Side-chain substitutions in a minibinder against a Streptomyces helix-turn-helix protein

The target is a helix-turn-helix domain-containing protein from Streptomyces, possibly just one domain of it, and the binder is a 93-residue minibinder. All structures and binding effects described here are computed, not measured.

Target sequence: MPQGDKRSRRPVGYVLEGTWPGAVLDDHHGARVAQEVAARLRKVVDANGWSMVEVARRTGIDRLTVTRVLAGEVWPDLLTIATLEKTLDVDLWPGREPGNPPR

Starting design: SKKLLKADLELKDNLIKMLKISGFSKKETKIMEDVLIGMVDIAKKDPKEAIKKGKEGYKKARPKLSEEAKETFDVVFDASLTQVKRVERKASQ

Backbone model:
Amino acid sequence: MPQGDKRSRRPVGYVLEGTWPGAVLDDHHGARVAQEVAARLRKVVDANGWSMVEVARRTGIDRLTVTRVLAGEVWPDLLTIATLEKTLDVDLWPGREPGNPPR
Amino acid sequence: SKKLLKADLELKDNLIKMLKISGFSKKETKIMEDVLIGMVDIAKKDPKEAIKKGKEGYKKARPKLSEEAKETFDVVFDASLTQVKRVERKASQ
């Protein structure tokens, strides 16, 4: 995906303090949701010892898309979140009130 | 300031972890790590110089990588650069 097609700030661009995804963000609910999705995905990947290639094979989601979600370089869409949740058997979407992500 | 130092250390740790789980060779991983870690190290003292040297190192290193590694490198470098620019802005206050 060419970056020149993006016209809005990416989730990582909302970092005020700390380091994505464990950072304090600017007041932006969507970025907080994307942050929580990334943090939970990272936790699942770490807990299972998977490489990003292995995640892509398990989920059918392109390796680079997974990398972008983890890095805060894309707004994860509904299809991506739903697919990750189903194929990895985890909850990634935090609901209306995302909590502070774990470090 | 302690917030700047903490952010630099966490950024390095996250970069190393992202590259390790990407599954590239030790050679390609080291090429990417040298650029990214080097940028973070410079940013501890001079964030504006880190941005400049980081971009130079990125351009120099990128042709040495396979196409698959380039794609990952581009994402991770852009995310790192964005966060170093945040450090630069805070240091200017």

The starting design meets the target mainly through helices 1 and 4. From helix 1, Leu11 rests on target Thr19, Met18 on target Leu70 and Ala71, and Ile21 on target Met52. Helix 4 runs from the target helix bearing Arg63, Leu64 and Thr67, past target Glu73, to target Val12, Leu16 and Trp20. Each trial makes one substitution in the binder and is compared with the reference, the best design so far.

1. Alanine 79 to histidine changes a helix 4 residue that lies against target Glu73 and forms a backbone hydrogen bond with it. The modelled interface deteriorates. The variant cannot be placed on the target with confidence, so its contacts are unknown, but an imidazole ring may be too large for so close an approach.

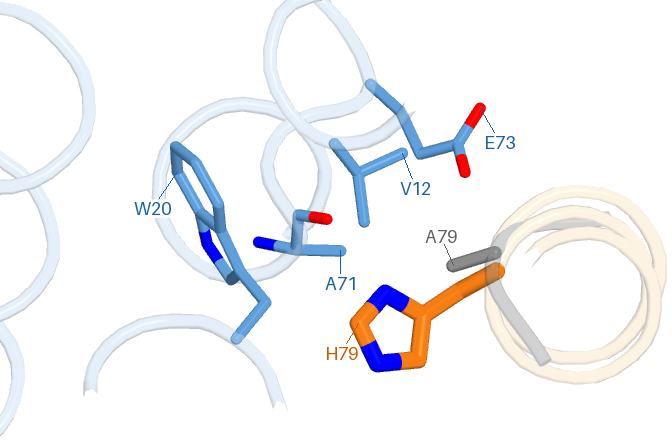
Alanine 79 to histidine, with the old side chain in gray, the new one in orange, and target Val12, Trp20, Ala71 and Glu73 in blue. These views use one predicted model apiece and draw its polar contacts as dashes; the text counts only contacts that most of the models share.

2. Arginine 86 to valine replaces a helix 4 residue that touches target Val15 and Leu16 and hydrogen-bonds to the Val15 backbone. The modelled interface improves greatly, and this variant becomes the reference. Val86 keeps only the Leu16 contact, which suggests that a compact hydrophobic group suits this spot. Elsewhere, target Arg63 leaves binder Glu68, Glu71 and Thr72 for binder Ser22 and Phe24, so the benefit may not be entirely local.

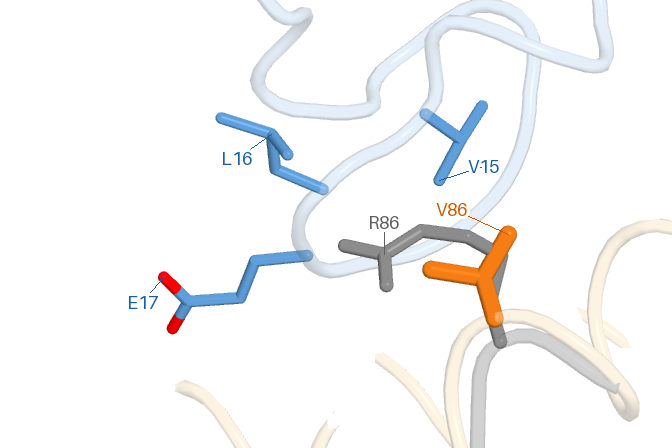
Arginine 86 to valine, beside target Val15, Leu16 and Glu17.

3. Glutamine 83 to threonine shortens a helix 4 side chain that rests on target Val12 and hydrogen-bonds to the backbone of target Trp20. The modelled interface deteriorates sharply. Thr83 only grazes target Val12 and Gly18, while binder Ala7 loses its backbone hydrogen bond to target Thr19 and binder Val86 leaves target Leu16. Threonine is polar, but probably too short to reach Trp20.

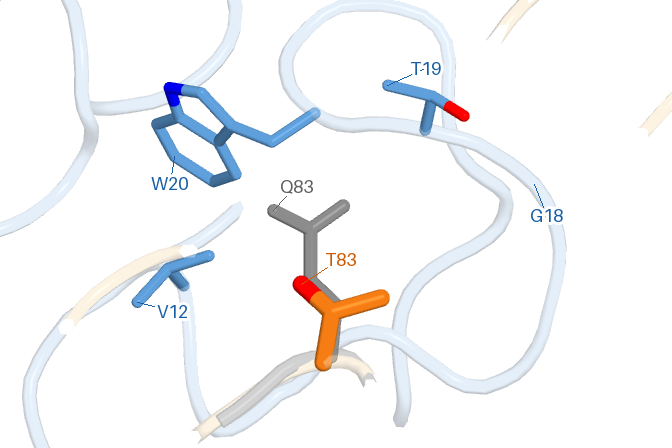
Glutamine 83 to threonine, with target Val12, Gly18, Thr19 and Trp20.

4. Serine 22 to glutamate alters a helix 1 residue whose one contact is a backbone hydrogen bond to target Arg63. The modelled interface improves, and Glu22 joins Val86 in the reference. The glutamate forms a salt bridge with Arg63, hydrogen-bonds to target Thr67, and lies against both Thr67 and target Met52. Binder Glu71 and Thr72 also regain Arg63. A negative charge on a long side chain seems well matched to this neighbouring arginine and hydroxyl.

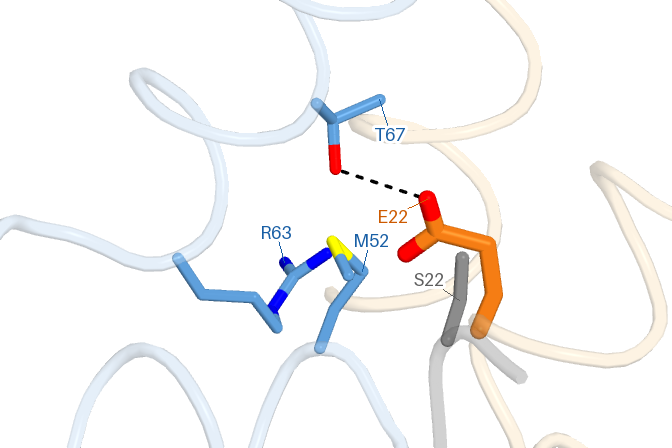
Serine 22 to glutamate, near target Met52, Arg63 and Thr67.

5. Isoleucine 21 to serine affects a helix 1 residue that sits against target Val45 and Met52 and shares a backbone-to-backbone hydrogen bond with the latter. Here the modelled interface deteriorates. Ser21 preserves that bond but loses the packing, and binder Leu11 and Asn14 lose contacts too. Isoleucine's hydrophobic bulk probably helps seat the helix.

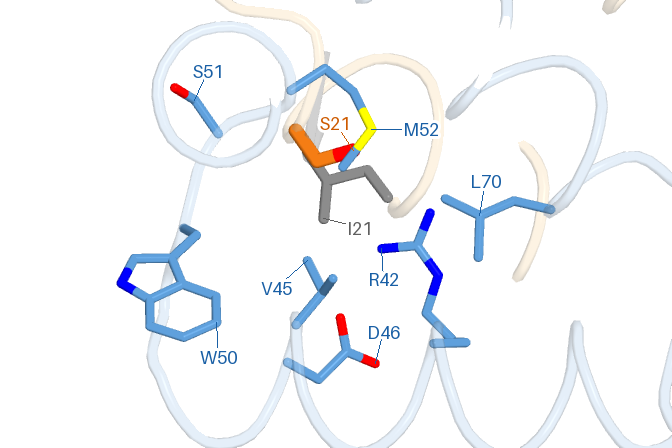
Isoleucine 21 to serine, among target residues including Val45, Ser51 and Met52.

6. Glutamate 22 to aspartate removes one methylene from the side chain that engages target Met52, Arg63 and Thr67. The result is a large deterioration of the modelled interface. Asp22 retains the salt bridge and the Met52 contact but no longer reaches Thr67, and binder Val75 loses target Leu64. Charge alone appears insufficient without the length to hydrogen-bond to the threonine.

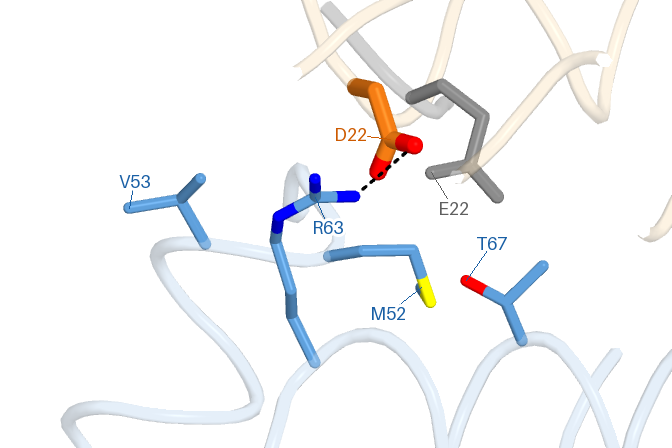
Glutamate 22 to aspartate, with target Met52, Val53, Arg63 and Thr67.

7. Valine 76 to tyrosine enlarges a helix 4 residue that has no consistent contact with the target. The modelled interface improves, so the reference now carries Glu22, Tyr76 and Val86. Tyr76 lies against target Thr67, plausibly filling space that valine cannot reach. Binder Ile21 adds a contact with target Ser51, though binder Met18 loses target Ala71. Target Arg63 trades binder Glu71 and Thr72 for binder Phe24 and a backbone hydrogen bond with Glu22.

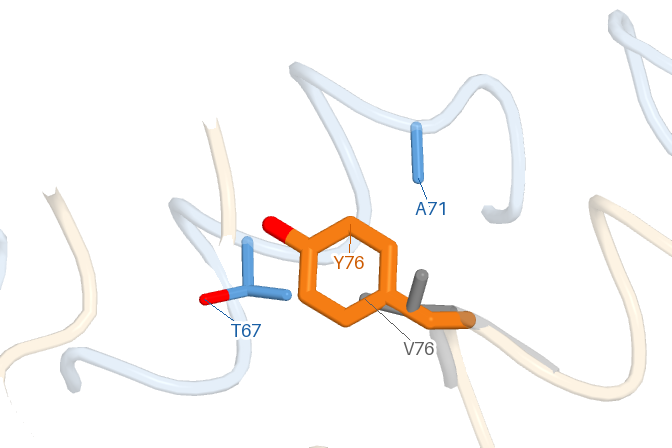
Valine 76 to tyrosine, next to target Thr67 and Ala71.

8. Valine 86 to phenylalanine puts an aromatic ring where the binder touches target Leu16. The modelled interface deteriorates markedly. Phe86 still touches Leu16 but gains no partner, and target Arg63 shifts toward binder Thr72, losing binder Phe24 and its backbone hydrogen bond with binder Glu22. Since valine outperforms both arginine and phenylalanine, small size probably matters here.

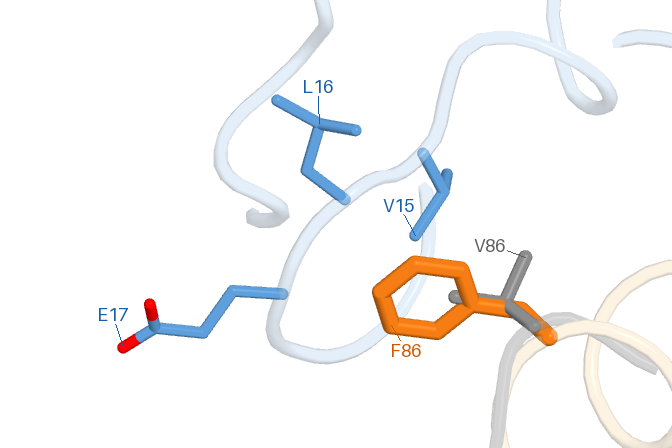
Valine 86 to phenylalanine, beside target Val15, Leu16 and Glu17.

9. Glutamate 10 to histidine changes a loop residue just before helix 1 that only brushes target Thr19. The modelled interface deteriorates. His10 touches Thr19 just as lightly, so the local contacts offer no explanation. Binder Lys17 now lies near target Arg42, and repulsion between these positive charges may contribute.

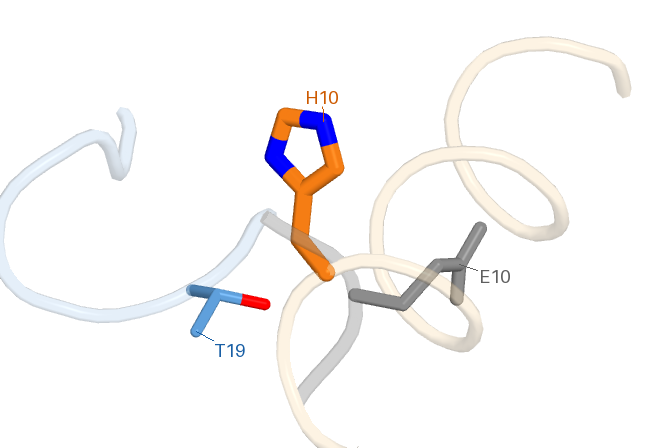
Glutamate 10 to histidine, with target Thr19.

10. Lysine 90 to tryptophan replaces a helix 4 residue that forms a salt bridge with target Glu17. With this substitution the modelled interface deteriorates. Trp90 finds no lasting partner, and target Arg63 exchanges its backbone hydrogen bond with binder Glu22 for a hydrogen bond with binder Thr72. The likely cost is a charge pair given up with no packing in return.

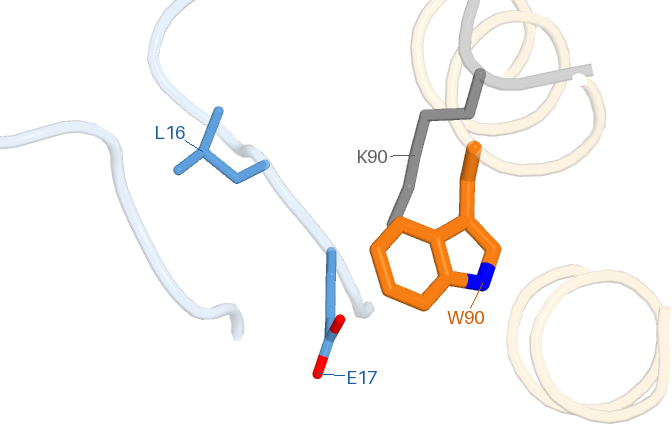
Lysine 90 to tryptophan, near target Leu16 and Glu17.

11. Aspartate 8 to leucine alters a residue in the loop before helix 1 that makes no regular contact with the target. The modelled interface deteriorates severely. Leu8 makes none either, yet binder Leu11 loses its hold on target Thr19 and binder Ile21 leaves target Val45, while helix 4 picks up some packing. The effect seems indirect, perhaps through a change in the loop's shape.

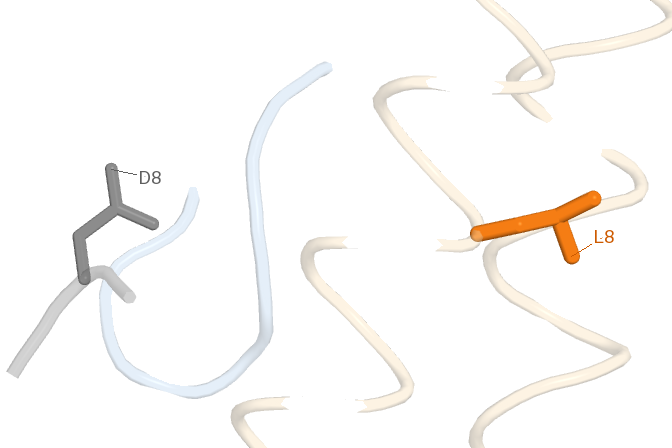
Aspartate 8 to leucine, with the old binder laid onto the new pose and no target residue close enough to draw.

12. Methionine 18 to tryptophan enlarges a helix 1 side chain that nestles against target Arg42 and Leu70. A steep deterioration of the modelled interface follows. Trp18 keeps both partners and adds target Val45 and Met52. However, binder Ile21 loses Val45, and target Thr19 loses its backbone hydrogen bond with binder Leu11 and its packing with binder Asn14. The rigid indole may win its contacts by displacing its neighbours, where flexible methionine fits among them.

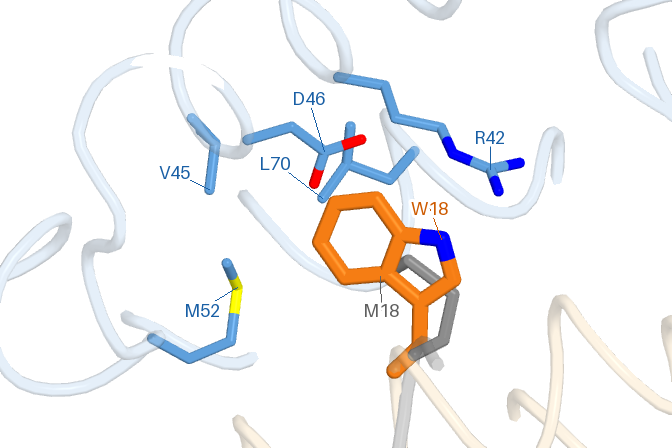
Methionine 18 to tryptophan, among target Arg42, Val45, Asp46, Met52 and Leu70.

13. Glutamine 83 to valine returns to the residue that touches target Val12 and hydrogen-bonds to the backbone of target Trp20. The modelled interface deteriorates greatly. Val83 touches target Val15 instead, the hydrogen bond disappears, and the binder shifts on the target. Threonine and valine are both short and branched, and their shared result points to a need for glutamine's reach and amide group.

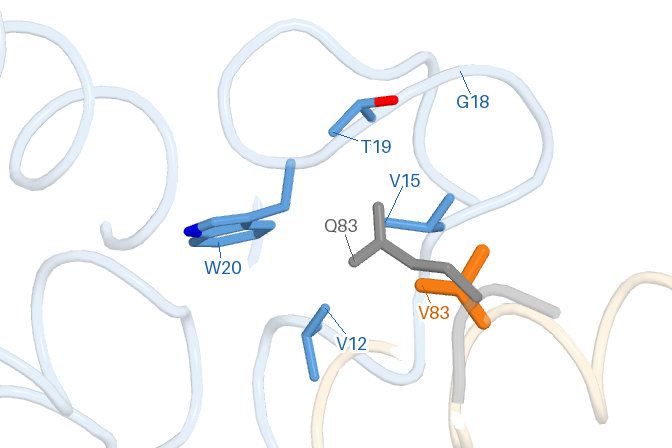
Glutamine 83 to valine, with target residues including Val12, Val15 and Trp20.

14. Asparagine 14 to arginine changes a helix 1 residue that rests on target Thr19 and hydrogen-bonds to target Arg42. The modelled interface deteriorates by a wide margin. Arg14 bonds to the Thr19 backbone but loses Arg42, and the binder moves, giving up contacts at its own Leu11 and Ile21. A long, positive side chain probably fits poorly beside the target's arginine.

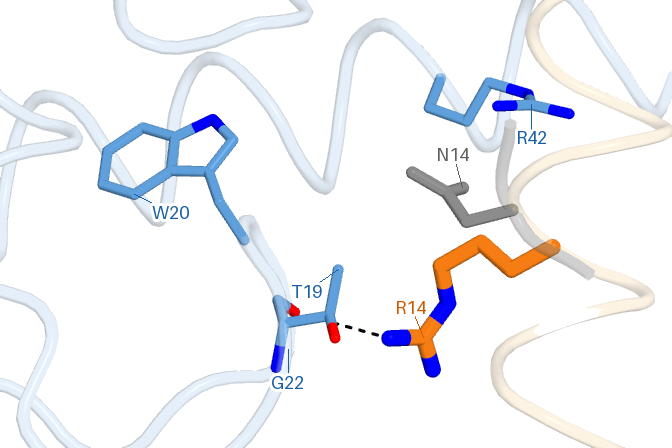
Asparagine 14 to arginine, near target Thr19, Trp20, Gly22 and Arg42.

15. Glutamate 71 to aspartate shortens a helix 4 residue that leans on target Leu64. The modelled interface is essentially unchanged, and the reference keeps Glu71. Asp71 makes the same contact. Unlike binder Glu22, this residue has no hydrogen bond or salt bridge to the target in the reference, which may be why its length matters little.

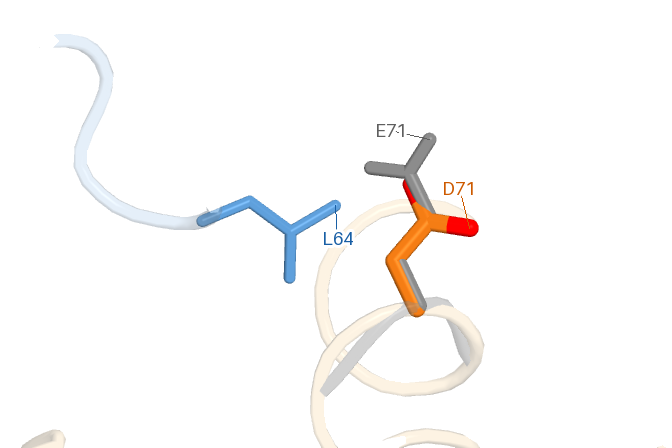
Glutamate 71 to aspartate, beside target Leu64.

16. Glutamate 22 to methionine removes the charge from the side chain that pairs with target Arg63, hydrogen-bonds to target Thr67 and touches target Met52. The modelled interface deteriorates strongly. Met22 keeps only the Met52 contact, and the binder settles into a different position. Taken with serine and aspartate, this suggests that the site needs length and a carboxylate together.

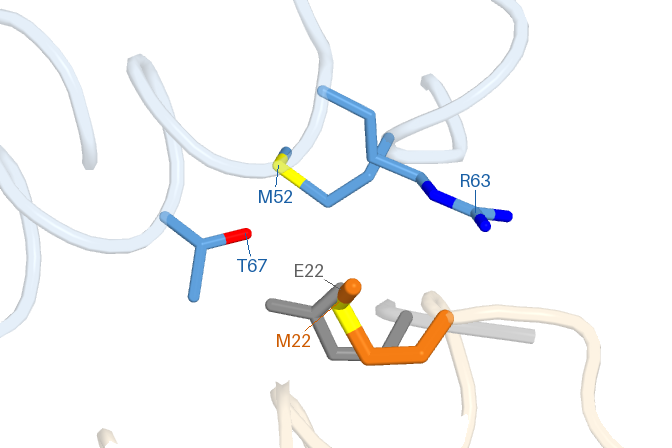
Glutamate 22 to methionine, with target Met52, Arg63 and Thr67.

17. Aspartate 8 to phenylalanine revisits the loop position that has no stable target partner. The modelled interface deteriorates. Phe8 also finds no partner, but the binder shifts: helix 4 gains packing, while binder Leu11 loses its backbone hydrogen bond to target Thr19 and binder Ile21 leaves target Val45 and Ser51. As with leucine, a hydrophobic residue here appears to unsettle helix 1 indirectly.

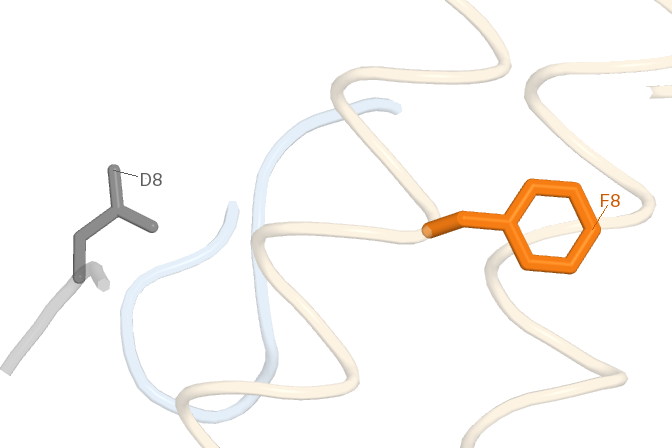
Aspartate 8 to phenylalanine, with the old binder laid onto the new pose and no target residue near enough to show.

The best design of the series combines arginine 86 to valine, serine 22 to glutamate and valine 76 to tyrosine. Its modelled interface is greatly improved over that of the starting design and is predicted with confidence.

Final design: SKKLLKADLELKDNLIKMLKIEGFSKKETKIMEDVLIGMVDIAKKDPKEAIKKGKEGYKKARPKLSEEAKETFDVYFDASLTQVKVVERKASQ

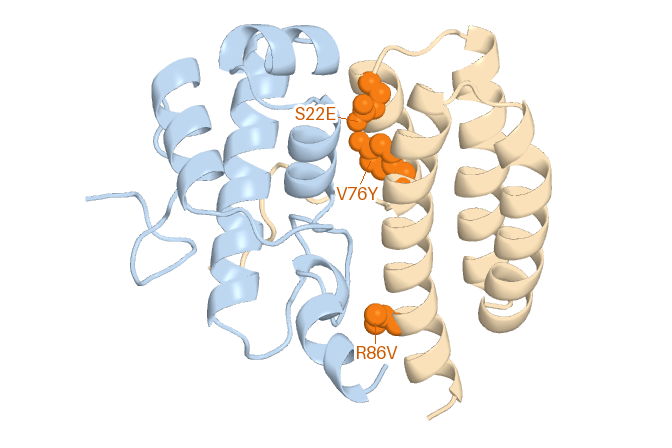
The whole final complex, with the target in pale blue, the binder in pale orange, and binder Glu22, Tyr76 and Val86, the side chains that differ from the start, as orange spheres.

Against this target, the predictions favor a binder that keeps both helices seated. On helix 1, they favor glutamate at position 22, able to reach both target Arg63 and Thr67. Alongside it belong a hydrophobic isoleucine at 21 against target Val45 and Met52, a flexible methionine at 18, and a small, neutral asparagine at 14 beside target Arg42. The backbone hydrogen bond between binder Leu11 and target Thr19 seems worth preserving, since many of the poorer variants lose it.

On helix 4, the predictions favor tyrosine at 76 against target Thr67, a small alanine at 79, glutamine at 83 reaching the backbone of target Trp20, a compact valine at 86 on target Leu16, and lysine at 90 paired with target Glu17. Binder position 71 accepts either acidic residue. The changes they disfavor in the binder are bulky rings at 18, 79, 86 and 90, shorter side chains at 21, 22 and 83, loss of the charge at 22, arginine at 14, histidine at 10, and hydrophobic replacements for Asp8, even though that residue lies away from the target.